Fitting an antibody to an archaeal DUF4258 protein

The target is a DUF4258 domain-containing protein from a Candidatus Bathyarchaeota archaeon: MIKYSIHARDKLKLLSEFSIDESIVEKSLIEPNEVYYDSLLSSPIAVKKLNEDAGVIIAFVKEDKDIKVLTIYYTTKLNKVVDAKIRSGRWIKVG

The starting binder is an antibody Fv: VH: QVQLQESGPGLVKPSETLSLTCTVSGGSISSSGSNVGWIRQPPGKGLEWIGSIFGNGNTDYNPSLKSRVTISVDTSKNQFSLKMNSMTAADTAVYYCARNLETVDRRGRRITYIVFGYWGQGTLVTVSS VL: QSALTQPPSVSGAPGQRVAISCTGSSADFRSYFTPHWYQQLPRTAPKLLIYGSSNRPSGVPDRFSGSQSGTSASLVITGLQPEDEADYFCQSLLFLSMEEVFGTGTKVTVL

The two are predicted to dock like this:
Amino acid sequence: MIKYSIHARDKLKLLSEFSIDESIVEKSLIEPNEVYYDSLLSSPIAVKKLNEDAGVIIAFVKEDKDIKVLTIYYTTKLNKVVDAKIRSGRWIKVG
Amino acid sequence: QVQLQESGPGLVKPSETLSLTCTVSGGSISSSGSNVGWIRQPPGKGLEWIGSIFGNGNTDYNPSLKSRVTISVDTSKNQFSLKMNSMTAADTAVYYCARNLETVDRRGRRITYIVFGYWGQGTLVTVSS
Amino acid sequence: QSALTQPPSVSGAPGQRVAISCTGSSADFRSYFTPHWYQQLPRTAPKLLIYGSSNRPSGVPDRFSGSQSGTSASLVITGLQPEDEADYFCQSLLFLSMEEVFGTGTKVTVL
């Protein structure tokens, strides 16, 4: 079961103007394009490409049998954001 | 060159607690991206992941073992520890520690991978009544 | 039973090609499947052979190659050598739970 933190629900509300909803978050967790571990948040990261330049970044944790989404980030500069996280050493490649 | 060495008792009595230490040399484990796993192999059998820990202390455990396993890190000693309670004969195995791989890609980025890139030689733990 | 299944054994003559399969269920690996491969020579620790499906660490000969399709992976050894006689394990992460899973293992015999 997928749960959302209060912060993540607030993010979804703001992101509705970009058509980012729970369905897209679920698809991003089930079929991500790239996966990382965020060493600052201590959480796995799912990255989903929406088009050539834009995508969503989802931080989540496992809670028993559930998955809790901690935050959702949308960007039109996905490659630049991902590259910065890798270069800083913050994101570890899962695969 | 990164090297890992397991240390601890080779013989444990049933119902007692196993305590093992993994000492890492040739590289620091204080970075938040450092990841160490504990893996065991019963004689003549396959590999079983026990759990992993990051340099910041965050842990992930094999669900079948989670209730009796604790993994910890002491970054000042470049050491990781495994404690496993309630040992039985079924826990007899070679115990390994292993550390993540770090590479440099074509763009000059230092990439840390969650994969067991460097292994200790292993230590046999026998649980004998 | 392991979530990653391998044949118990494969064999080949020196110079031949052998392939080792590693199969995961869609239920376990649909979200992400990133196979790694380890070689374990007799009475030694495993050694990383392939990571991220197809990448070779420094020092691993190019006669070892890895690939994947869906939730299945393959390790191929071309030009089989006597020193390739070992156990081979695949391994992948269950991404949503951060649980590491090793395959059942395959013994390669050089004839």

The site spans strands carrying Val35, Tyr37, Phe60 and Ile92, helical stretches around Ile30 and Asp83, and the chain's end at Val94 and Gly95. Target residues have no prefix, while H: and L: mark the antibody's heavy and light chains, each numbered sequentially. Every structure and change in binding here is computed, not measured. Each step mutates the running best and is compared with it.

Would H:Tyr113→Ser, in CDR-H3, hurt how this binder sticks to the target? Yes, it's predicted to hurt badly. The tyrosine lies against Lys93, between neighbors that form backbone hydrogen bonds with that lysine. With serine, no reliable pose emerges, so the new contacts are unknown. The ring may help hold this stretch of the loop in place.

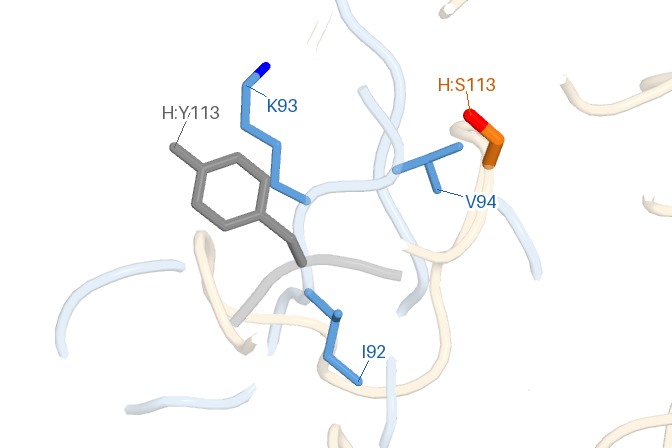
H:Tyr113→Ser laid onto the earlier pose near Ile92, Lys93 and Val94, with the old side chain gray, the new one orange and target residues blue. Only one of the repeated predictions is pictured each time, with dashes for its possible hydrogen bonds; the text goes by what most predictions agree on, which may be fewer bonds.

Might a variant with both H:Ile111→Val in CDR-H3 and L:Arg30→Ala in CDR-L1 bind more poorly? No; predicted binding is similar. The isoleucine only grazes Ile86 and Lys93, while valine settles against Lys93. Alanine gives up the arginine's contact with Ile30. Either both mutations matter little or they cancel, and neither is kept.

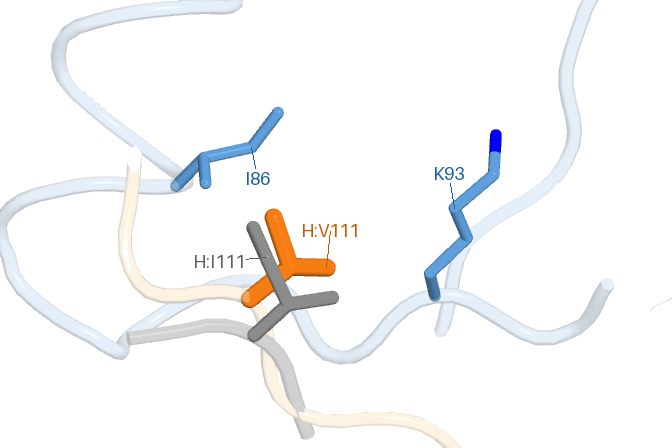
H:Ile111→Val beside Ile86 and Lys93.

After H:Phe54→Ile, in CDR-H2, how well does this binder bind? Probably about as well as before. Phenylalanine touches Tyr37 and Ile92, and isoleucine reaches only Tyr37. A smaller hydrophobic side chain seems adequate here, but with no gain, phenylalanine stays.

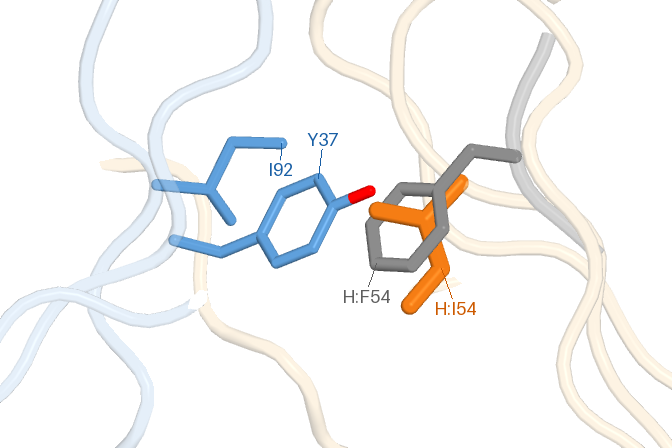
H:Phe54→Ile beside Tyr37 and Ile92.

Does L:Leu96→Ile, in CDR-L3, damage binding? It doesn't; predicted binding is stable. Both isomers rest against Phe60 and Ile67, so this greasy patch appears to accept either branching pattern. L:Arg30 loses touch with Ile30 at no evident cost. The running best is unchanged.

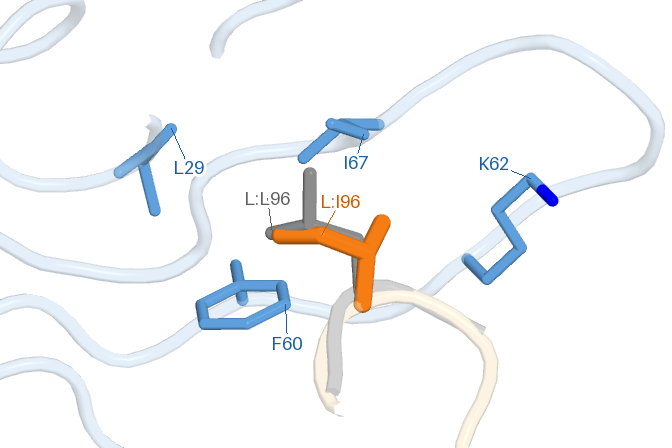
L:Leu96→Ile among Leu29, Phe60, Lys62 and Ile67.

Would L:Arg30→Ser hurt the binder's grip? No, likely no real effect. Arginine leans on Ile30, whereas serine hardly reaches it. Together with the alanine variant, this suggests that the long, charged side chain contributes little. Serine is not adopted.

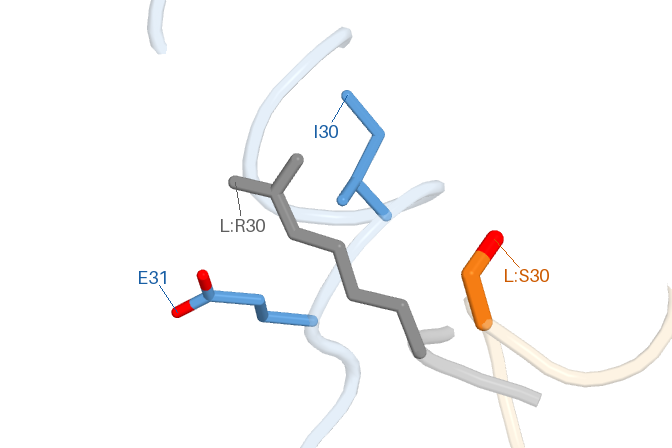
L:Arg30→Ser near Ile30 and Glu31.

Might the L:Ser31→Gly variant, also in CDR-L1, be expected to bind more poorly? No; it should bind better, and it becomes the running best. Serine touches Ile30 and shares a backbone hydrogen bond with it, while glycine merely brushes Ile30, Glu31 and Pro32. The gains come next door, where L:Tyr32 now meets Pro32 and Glu34 and hydrogen-bonds to the Val35 backbone. Glycine's small size and flexibility may let the tyrosine seat itself, outweighing contacts lost at L:Arg30 and L:Phe95.

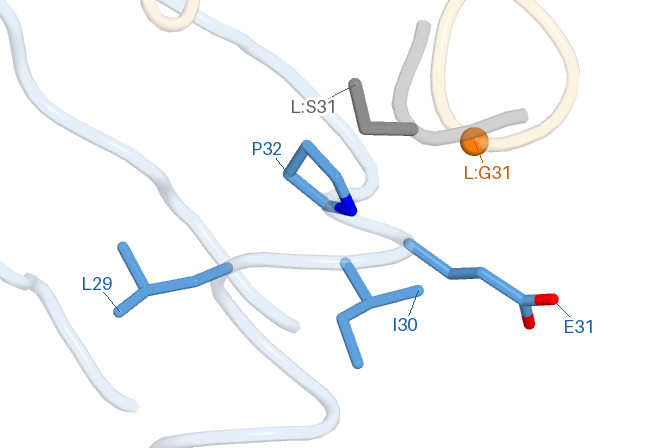
L:Ser31→Gly beside Leu29, Ile30, Glu31 and Pro32.

After L:Gly31→Arg, how well does the binder hold on? Probably less well than before. Arginine makes firmer contact with Ile30 than glycine does, but L:Tyr32 loses its hydrogen bond to Val35. A direct contact here seems to be worth less than a well-placed neighbor, and glycine stays.

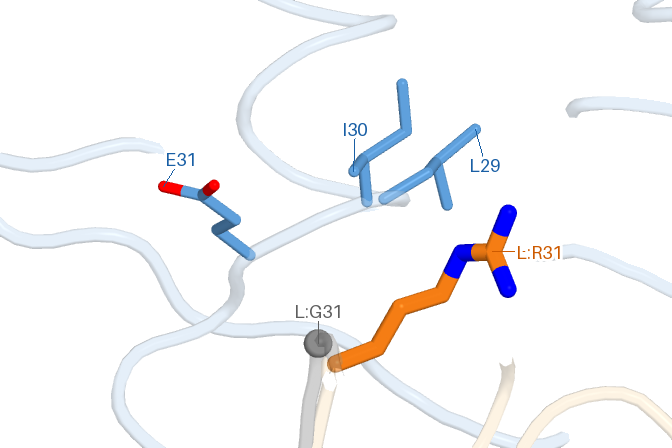
L:Gly31→Arg near Leu29, Ile30 and Glu31.

Does L:Tyr32→Glu damage binding? It does; predicted binding suffers severely. This CDR-L1 tyrosine lies against Pro32, Glu34, Val35 and Val94, and hydrogen-bonds to the backbone of both valines. Glutamate keeps only a contact with Val35. It lacks the ring's broad surface, and its charge is probably unwelcome among hydrophobic side chains and near Glu34. Tyrosine remains.

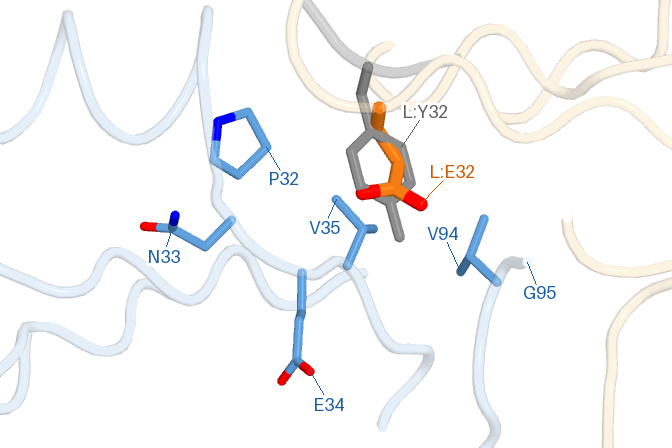
L:Tyr32→Glu beside Pro32, Glu34, Val35 and Val94.

Would L:Phe95→Pro, in CDR-L3, hurt how the binder sticks? Yes, it's predicted to hurt, and it is dropped. Phenylalanine spans Pro32, Val35 and Phe60, while proline reaches only Val35. The short ring likely leaves this hydrophobic surface underfilled, and it may also constrain the loop's backbone.

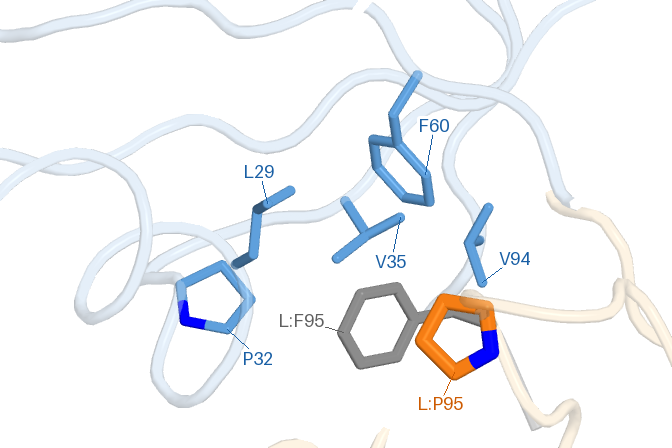
L:Phe95→Pro among Pro32, Val35 and Phe60.

Might the H:Asn100→Thr variant, at the base of CDR-H3, bind more poorly? Yes, poorer binding is expected, so asparagine stays. It only skims Ile92, and threonine has no consistent target contact, which explains little. Elsewhere, L:Phe95 gains Pro44 and Ala46, while L:Tyr32 loses Glu34 and its hydrogen bond to Val35. The effect may be indirect, through the way the loops support each other.

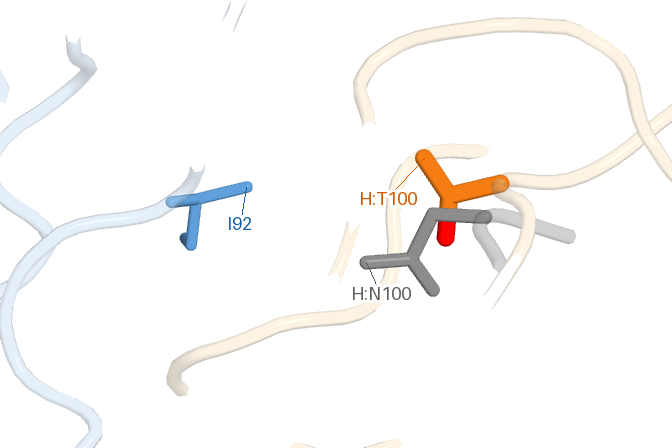
H:Asn100→Thr near Ile92.

After L:Gly31→Asp, how well does this binder bind? Probably far less well than before. Where glycine leaves room, aspartate presses against Glu31, bringing negative charges together. L:Tyr32 loses Glu34, and across the site H:Phe54 loses Ile92 and H:Asn56 loses its hydrogen bond to Ser39. Repulsion plausibly adds to the cost of having any side chain here, and glycine is retained.

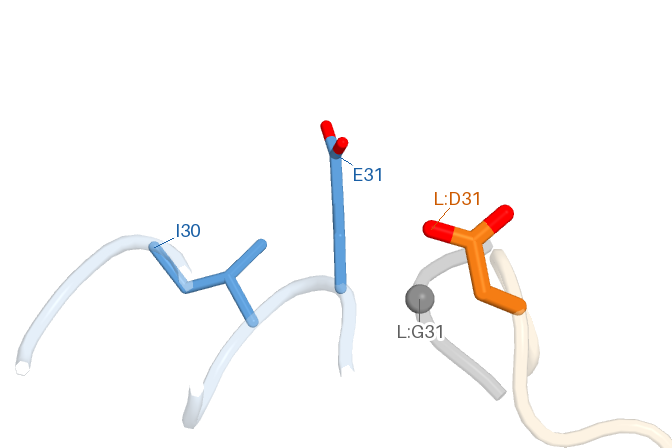
L:Gly31→Asp beside Ile30 and Glu31.

Does L:Leu96→Phe damage binding? It does; predicted binding suffers, and leucine stays. The ring keeps leucine's contacts with Phe60 and Ile67 and adds Lys62. However, L:Phe95 shifts from Pro32 toward Pro44 and Val94, and L:Tyr32 loses Glu34 and the Val35 hydrogen bond. Since isoleucine is tolerated, the likely trouble is bulk that displaces the neighbors.

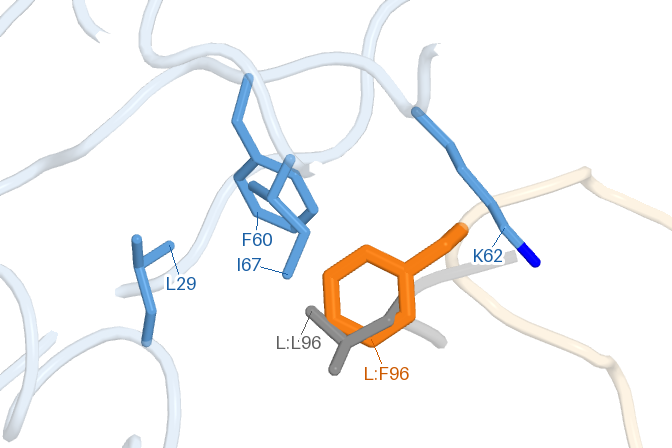
L:Leu96→Phe among Leu29, Phe60, Lys62 and Ile67.

Would L:Phe95→Tyr hurt the binder's hold? No, it's predicted to help, actually, and it joins the running best. The ring still covers Pro32, Val35 and Phe60, and the residue now hydrogen-bonds to the backbone of Leu29 and Ile30. The added hydroxyl presumably finds polar partners at the edge of the patch while preserving the coverage that proline lacks.

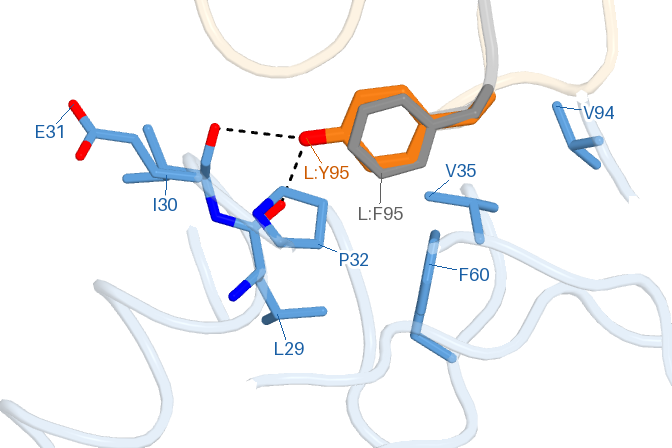
L:Phe95→Tyr with Leu29, Ile30, Pro32, Val35 and Phe60.

Might the L:Leu93→Ile variant, in CDR-L3, bind more poorly? No; predicted binding is similar. Either side chain sits against Val94, as suits a simple hydrophobic contact. L:Met98 picks up Val94 and H:Arg109 picks up Ile86, while H:Tyr113 loses Gly95. With no net gain, leucine is kept.

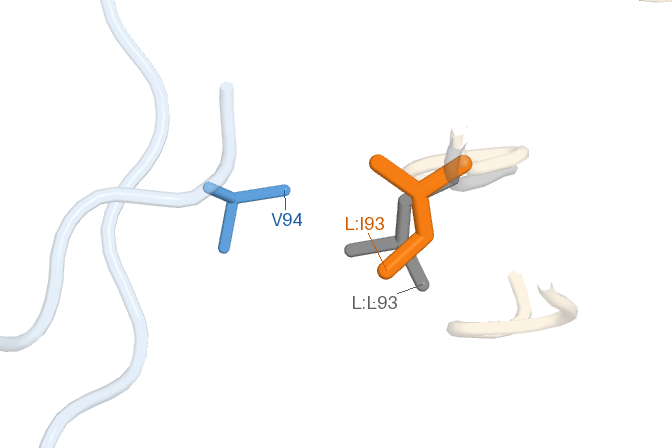
L:Leu93→Ile beside Val94.

After H:Asn56→Asp in CDR-H2 and H:Thr112→Ser in CDR-H3, how well does the binder bind? Probably better than before, and both are carried forward. Asparagine hydrogen-bonds to the Ser39 backbone, whereas aspartate rests against Tyr37 and hydrogen-bonds to Tyr37 and Ser42, whose hydroxyls suit a carboxylate. Serine keeps threonine's contact with Ile92 and its backbone bond to Lys93. H:Ile114 trades Tyr37 for Val94, and H:Arg109 gains Ile86. The more visible change is at the aspartate, but neither mutation is tested alone, so the credit cannot be assigned.

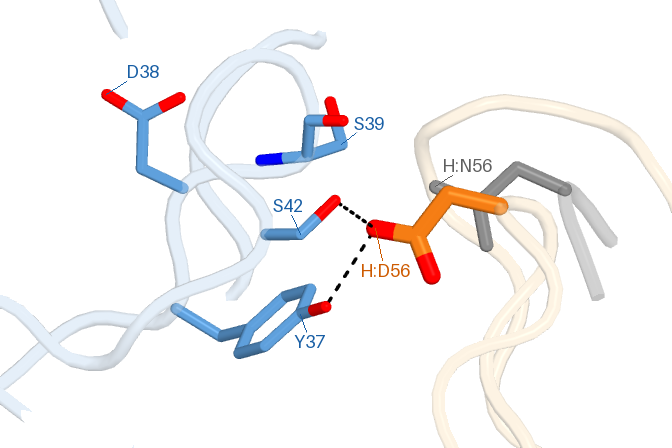
H:Asn56→Asp beside Tyr37, Asp38, Ser39 and Ser42.

The best design overall combines L:Ser31→Gly, L:Phe95→Tyr, H:Asn56→Asp and H:Thr112→Ser. It is predicted to bind far better than the start, with a confidently modelled interface.

Its sequence is: VH: QVQLQESGPGLVKPSETLSLTCTVSGGSISSSGSNVGWIRQPPGKGLEWIGSIFGDGNTDYNPSLKSRVTISVDTSKNQFSLKMNSMTAADTAVYYCARNLETVDRRGRRISYIVFGYWGQGTLVTVSS VL: QSALTQPPSVSGAPGQRVAISCTGSSADFRGYFTPHWYQQLPRTAPKLLIYGSSNRPSGVPDRFSGSQSGTSASLVITGLQPEDEADYFCQSLLYLSMEEVFGTGTKVTVL

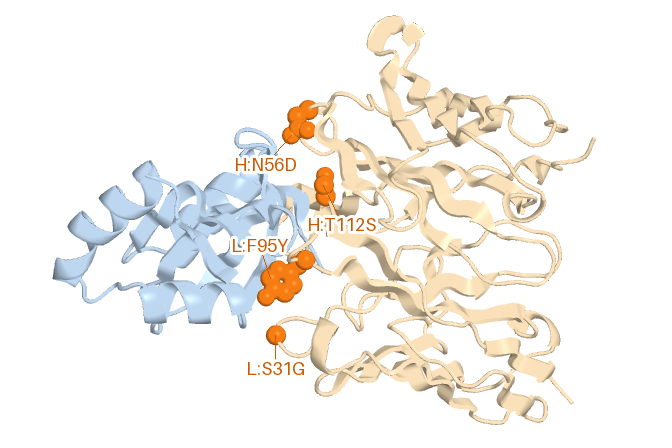
The final complex, with the target pale blue, the binder pale orange and the side chains that differ from the start as orange spheres.

So what does this target want? The predictions favor tyrosines at L:32 and L:95, where rings cover the surface around Pro32 and Val35 and hydrogen bonds reach the target's backbone. They favor glycine at L:31, apparently to let L:Tyr32 settle, and medium-sized aliphatic side chains at L:96 against Phe60 and Ile67 and at L:93 against Val94. L:30 is forgiving.

On the heavy chain, they favor keeping H:Tyr113 against Lys93, flanked by backbone bonds from H:112 and H:114, along with H:Asn100 and a hydrophobic residue at H:54. Aspartate at H:56, facing Tyr37 and Ser42, is favored in company with serine at H:112. The salt bridge from H:Arg109 to Asp83 is present at both start and finish, though its worth is untested.

The predictions argue against negative charge at L:31 or L:32, extra bulk at L:31 or L:96, and small replacements for the rings at L:95 and H:113. Above all, they warn against a new contact that comes at the price of unseating L:Tyr32.